Client: One glutamate on a helix of my target, a Bacteroidota L-rhamnose mutarotase, sits within reach of several residues of my antibody's CDR-H2. The target sequence is: MNPKFNWCFAMLLSLLFAGCFQTTTSSKTGPALEERVFVVNIADDDIKLKEYLQYHKQVWPEVEAGFKKAGYKKIVLYRYANLLVMTITVPAGADLNSMGKIAEGYDPKCAEWNKLMSNYQVGVKGTKPGETWVEATSFYSFINQ

The starting Fv, numbered sequentially along each chain, is: VH: EVQLVESGGGLVQPGGSLRLSCAASEFTSSPYSQSWVRQAPGKGLEWVSVILHLGDTGYADSVKGRFTISRDSSKNTLYLQMNSLRAEDTAVYYCARKDLITGFEYWGQGTLVTVSS VL: DIQMTQPPSPLFASVGDRVTITCRASQSVYNNLAWYQQKPGKAPKLLIYKASNLQSGVPSRFSGSGSETEFTLTISSLQPDDFATYYCQQDNKTPYTFGQGTKVEIK

Structure prediction before any mutation:
Amino acid sequence: MNPKFNWCFAMLLSLLFAGCFQTTTSSKTGPALEERVFVVNIADDDIKLKEYLQYHKQVWPEVEAGFKKAGYKKIVLYRYANLLVMTITVPAGADLNSMGKIAEGYDPKCAEWNKLMSNYQVGVKGTKPGETWVEATSFYSFINQ
Amino acid sequence: EVQLVESGGGLVQPGGSLRLSCAASEFTSSPYSQSWVRQAPGKGLEWVSVILHLGDTGYADSVKGRFTISRDSSKNTLYLQMNSLRAEDTAVYYCARKDLITGFEYWGQGTLVTVSS
Amino acid sequence: DIQMTQPPSPLFASVGDRVTITCRASQSVYNNLAWYQQKPGKAPKLLIYKASNLQSGVPSRFSGSGSETEFTLTISSLQPDDFATYYCQQDNKTPYTFGQGTKVEIK
């Protein structure tokens, strides 16, 4: 449990949490990586969902450059109805709080993107008013080594 | 500061048509959405229609099929085409703009539409 | 459609009073709720957005609270300039409905 990392605003760039870890890899030849998983709902409005998905057909170049500068290795967004699941792959032991600050601070467009995405994102069960992304907790893992 | 100016209101007979315009004083590259909101004399505010940043639209049930919201980004102008007008459409029509995550921060002064025989 | 319900008008108050105006949504709108002030012959003025954020230039005596289905606008010490009609609006799901308004009148 890491209560120091409860701040969350919007989209991919504002992820300031470092939470509990589970390892998903044991490759000896590459750097160790870890996967973090986050959830959020999109407002239950057809036109908002349509626009949210449309924006992700062409994420602003400055935002993607911010991801690269911050050291994110992989970011994937999944959707089921209005539920979004984001997986983030980072170097093991990475401080997501520091990485998020680097990404958002890379260009003014990065902060603008996070504000824009917050127009579509709403919380999930247990979030405080205005909170959006919540980190999911791993409770089972199988590794076939 | 953004200023919004509505025009095109007036007196029209039932079944007639009007086109309202809303000109904005500034261009912006930042995302925003725009709405039409009306107020019948002595009554409260009624949301009429929205156009989101990427062009998706929504309408109040009372106007669906009769009113069309649109915009011309090159002219920085929002439109409301009103067809098949009824007496209950009589109202002051405001245009309003929402930048990013705020509410509707910018409002025009309104234009009066009167539907009467 | 999401129905927004406010207390009936008028709400009588005196200068200096703490005034609260409630707004109830027929289903969750999360924090996608704004408050507007309107005076006769004028366009509405945004006071509060996202349930609790004070709009720039709005006096600090105004505050908003609540989430999901129940929201409150509070005026901590009513001033003469605050006699007006107040509307809540949800922008969670189209149609982006307003409450019917609550007029604050001098007692």

Consultant: That is target E51. Nearby, CDR-L3 meets target D44, D45 and K48, while CDR-H3 lies against the helix bearing K115 and N119. All structures and outcomes here come from a prediction model, not measurement, and real binding may differ.

Client: What is the expected outcome of heavy L54F with light N92R?

Consultant: Probably little change in binding. F54 keeps leucine's contacts with target E51, Q54 and Y55. R92 trades a backbone hydrogen bond to target K48 for contact with A43 and D44. Gains and losses seem to balance, so we keep the starting design.

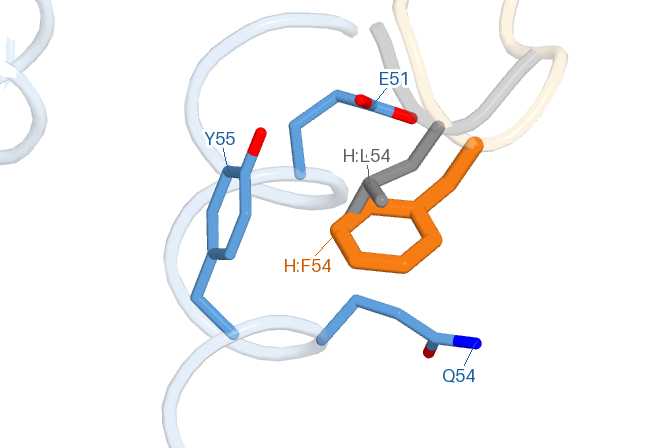
Heavy L54F beside target E51, Q54 and Y55, with the old side chain gray, the new orange and the target blue. Throughout, dashed lines are the polar contacts of just the one model drawn; a bond that most other predictions lack is treated as absent in the text.

Client: Do heavy K98H, heavy I101R and light K50L strengthen or weaken the complex?

Consultant: Neither, by prediction, so none is kept. The lysines only graze the target, and their replacements make no lasting contact. R101 hydrogen-bonds to the backbone of target S118 and Q121, but light K93 loses its salt bridge to D44.

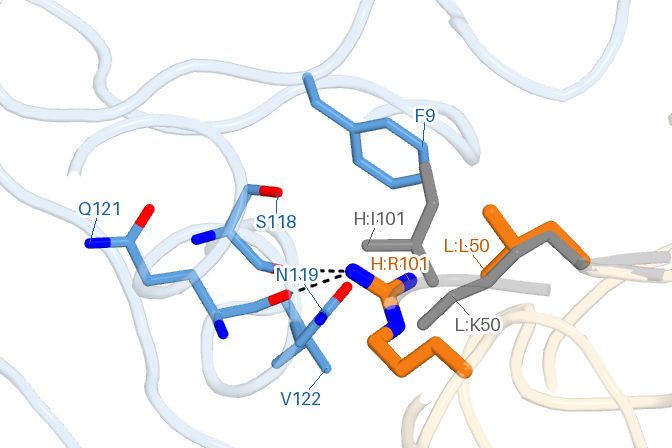
Heavy I101R and light K50L near target S118, N119 and Q121, with the old binder overlaid on the new pose.

Client: Briefly, what is the effect of heavy L54I with light N92D?

Consultant: Binding is expected to fall sharply, and we drop both. No reliable complex emerges, so the cause is uncertain. Isoleucine's branching may fit poorly against target E51, Q54 and Y55, or D92 may be repelled by the acidic loop around D44.

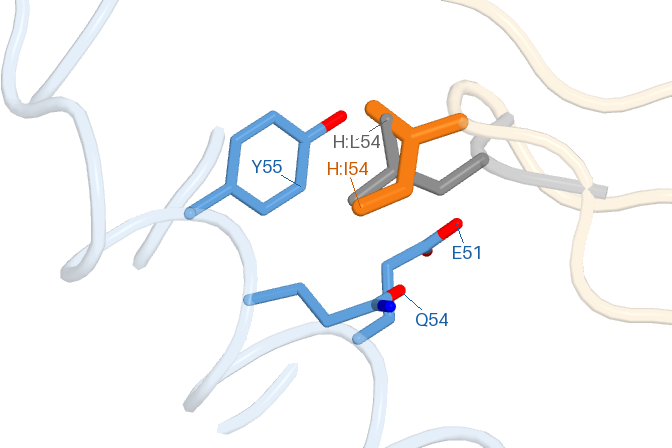
Heavy L54I with target E51, Q54 and Y55.

Client: Would heavy L52I with heavy G58L disrupt binding?

Consultant: Yes, severely in the prediction, so both are discarded. L52 normally nestles against target I47, K48 and E51, with G58 just brushing I47. Crowding is plausible, but the model cannot place this design with confidence.

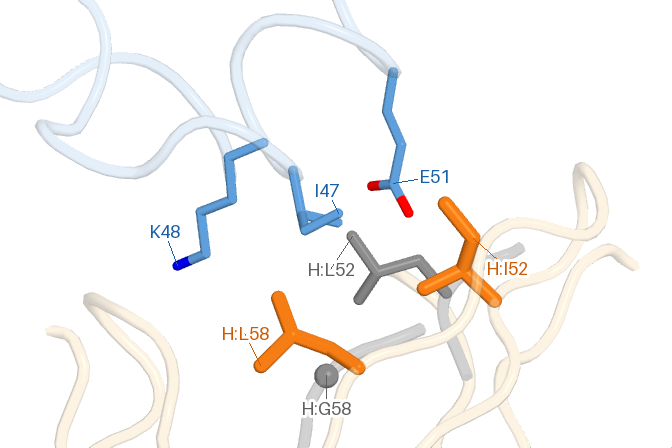
Heavy L52I and G58L with target I47, K48 and E51.

Client: What outcome should I expect from heavy H53D?

Consultant: Probably improved binding, making this the best design so far. Histidine simply rests on target Y55. Aspartate keeps that contact, adds a hydrogen bond to it and gains a backbone hydrogen bond to E51, as does heavy D56. A short acceptor seems to suit the tyrosine's hydroxyl.

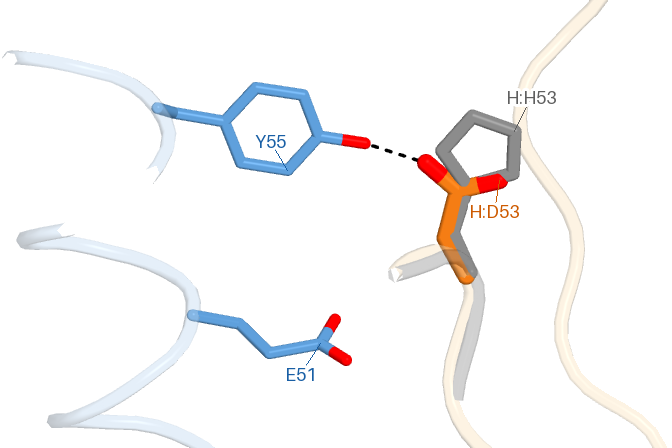
Heavy H53D beside target E51 and Y55.

Client: Does adding light Q55E strengthen or weaken that complex?

Consultant: Neither, according to the model. This CDR-L2 position makes no sustained target contact with either side chain, so the glutamine stays.

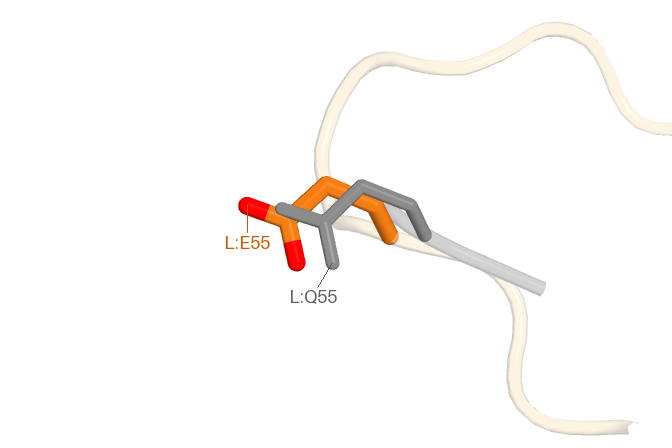
Light Q55E, with no target residue near enough to draw.

Client: For my report, what do heavy L54F and heavy D56L do?

Consultant: They are expected to diminish binding and are not kept. F54 retains leucine's contacts. L56 still touches target I47, K50 and E51, but gives up the K50 salt bridge and a backbone bond to E51. Heavy G55 and light N92 also lose backbone bonds, so the cost may be spread out.

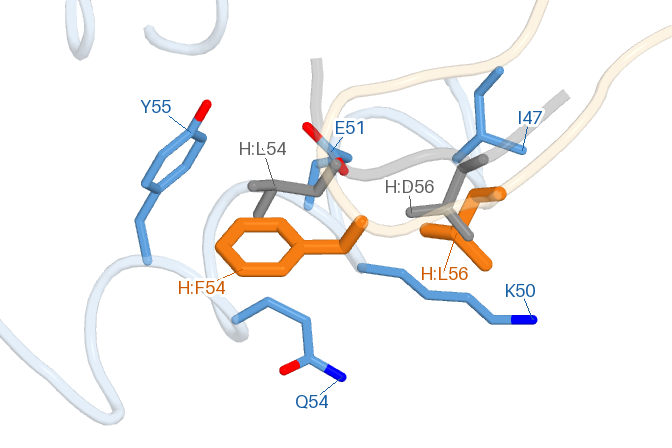
Heavy D56L and L54F along target I47, K50, E51, Q54 and Y55.

Client: Would light Y30N with light N92L disrupt binding?

Consultant: No, predicted binding improves greatly, and this becomes the best design so far. N30 touches target V122 as tyrosine does. L92 preserves the backbone bond to K48 and adds contact with A43, a natural nonpolar partner. Heavy I101 shifts from target K115 toward E112 and L116. These modest changes don't fully explain the gain, and neither mutation can take sole credit.

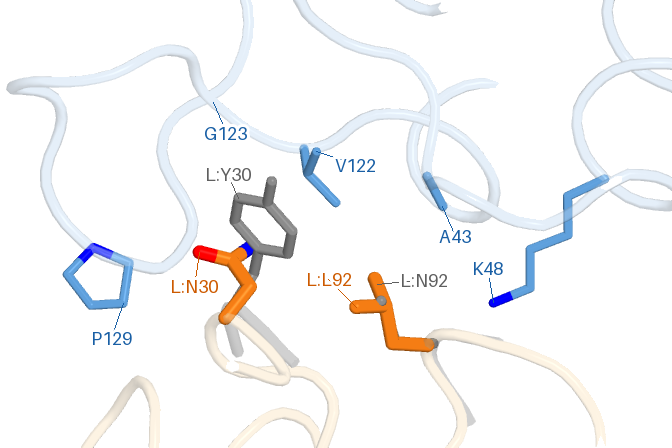
Light N92L and Y30N near target A43, K48, V122 and P129.

Client: What is the likely outcome of heavy I101V, light N31Y and light T94S?

Consultant: Probably about the same binding, so we leave them out. Y31 extends contact from target P129 to G130. V101 keeps E112 but swaps L116 for K115, and S94 keeps its hydrogen bonds to D45 but, lacking threonine's methyl, loses I47.

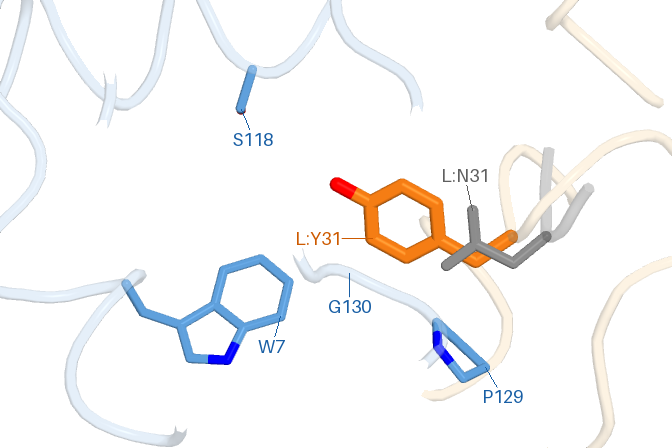
Light N31Y near target P129 and G130.

Client: Does light N31Y with light K93R strengthen or weaken the complex?

Consultant: The prediction is neither, and we keep neither. Y31 again reaches target G130, with no evident benefit. R93 preserves the D44 salt bridge and also touches D45, suggesting either positive side chain serves.

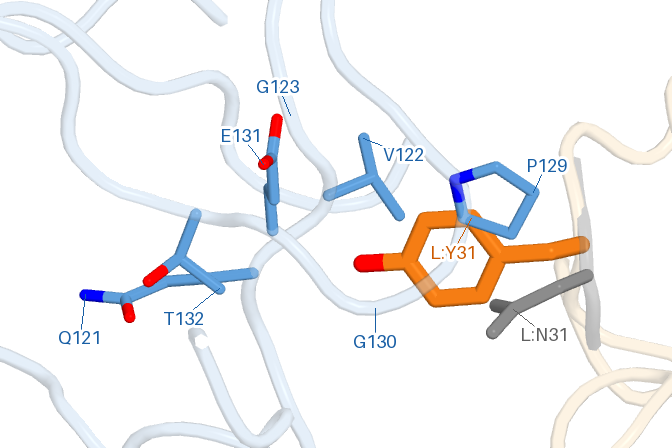
Light N31Y beside target V122, P129 and G130.

Client: In short, what about heavy D56E, heavy G58W and light Y96N?

Consultant: Expect much weaker binding, so we reject them. E56 keeps the salt bridge to target K50 but loses I47 and E51, while bulky W58 presses on I47. N96 loses tyrosine's hydrogen bond to D45 and its contact with K48, presumably being too short. Any of these could contribute.

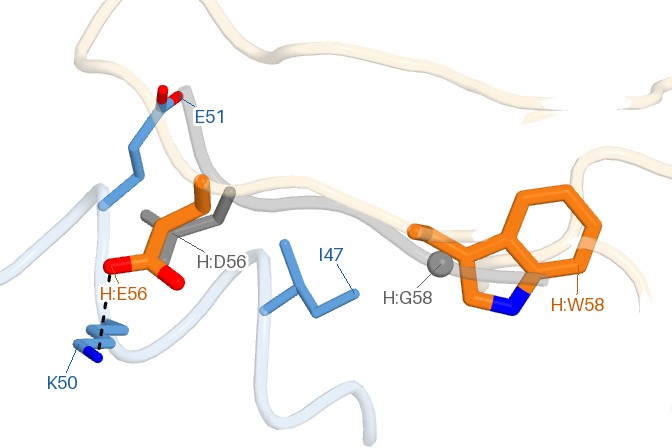
Heavy D56E and G58W near target I47, K50 and E51.

Client: Would heavy D56P, heavy G103D and light T94R disrupt binding?

Consultant: No, the model predicts enhanced binding, and they join the best design so far. P56 stays against target I47, K50 and E51, giving up the K50 salt bridge and a backbone bond but removing a negative charge beside E51. D103 forms a salt bridge with K115, where glycine has no contact. R94 retains I47 and the backbone bond to D45, and replaces threonine's side-chain hydrogen bond with salt bridges to D45 and D46. Charge matching probably helps, though the contributions are inseparable.

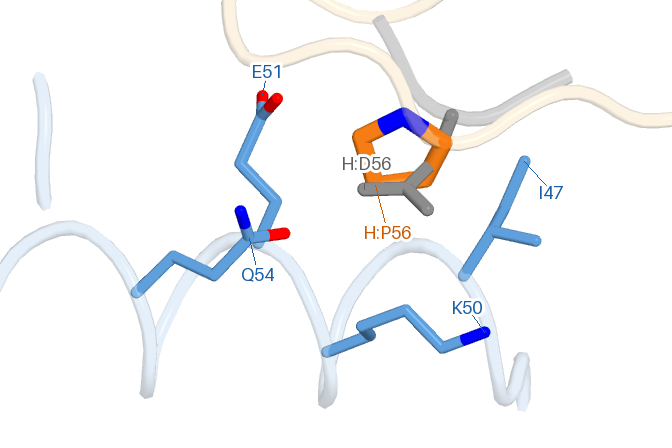
Heavy D56P beside target I47, K50, E51 and Q54.

Client: What outcome is expected from heavy L54G, P56S and I101W?

Consultant: Probably far weaker binding, so none carries forward. G54 keeps the backbone bond to target E51 but has no side chain to cover Q54 and Y55. S56 hydrogen-bonds to E51 but leaves I47 and K50. W101 keeps E112 and exchanges L116 for A111 and K115. Lost nonpolar contact is a likely cause.

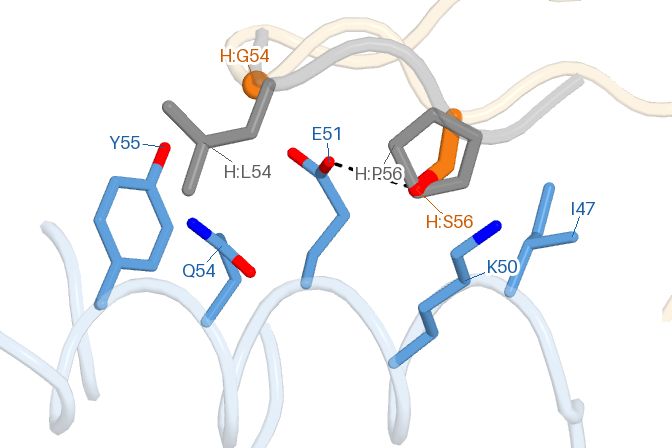
Heavy P56S and L54G along target I47, K50, E51, Q54 and Y55.

Client: Do heavy L54F, light K93N and light Y96D strengthen or weaken the complex?

Consultant: They weaken it greatly in the model and are dropped. F54 holds target Q54 and Y55 but, apart from its backbone bond, loses E51. N93 replaces the D44 salt bridge with a hydrogen bond to that residue's backbone. D96 loses both D45 and K48. Removing positive charge and adding negative charge near this acidic loop probably hurts.

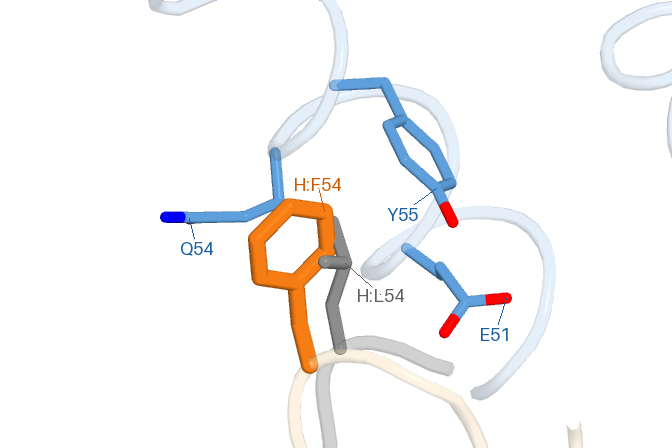
Heavy L54F against target E51, Q54 and Y55.

Client: Which design is best overall?

Consultant: The one with heavy H53D, D56P and G103D and light Y30N, N92L and T94R. It is predicted to bind far better than the start, with a confidently modelled interface: VH: EVQLVESGGGLVQPGGSLRLSCAASEFTSSPYSQSWVRQAPGKGLEWVSVILDLGPTGYADSVKGRFTISRDSSKNTLYLQMNSLRAEDTAVYYCARKDLITDFEYWGQGTLVTVSS VL: DIQMTQPPSPLFASVGDRVTITCRASQSVNNNLAWYQQKPGKAPKLLIYKASNLQSGVPSRFSGSGSETEFTLTISSLQPDDFATYYCQQDLKRPYTFGQGTKVEIK

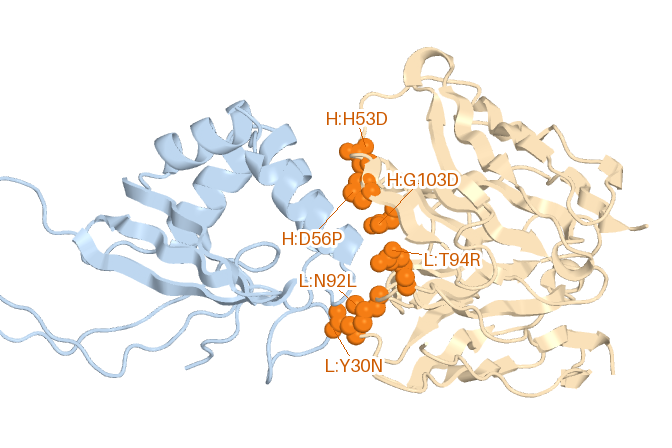
The final complex, with the target pale blue, the binder pale orange and the mutated side chains as orange spheres.

Client: What does this target want from a binder?

Consultant: Along the E51 helix, the predictions favor leucines at heavy 52 and 54, aspartate at heavy 53 for target Y55, and proline at heavy 56. At the D44 to D46 loop they favor positive side chains at light 93 and 94, with light Y96 bridging D45 and K48. Heavy D103 complements target K115, and heavy I101 covers L116. Light N30 and L92 are favored as a pair.

They argue against shrinking light 96 or heavy 54, enlarging heavy G58, and putting acids in CDR-L3 at 92 or 96, although each warning comes from designs with several mutations.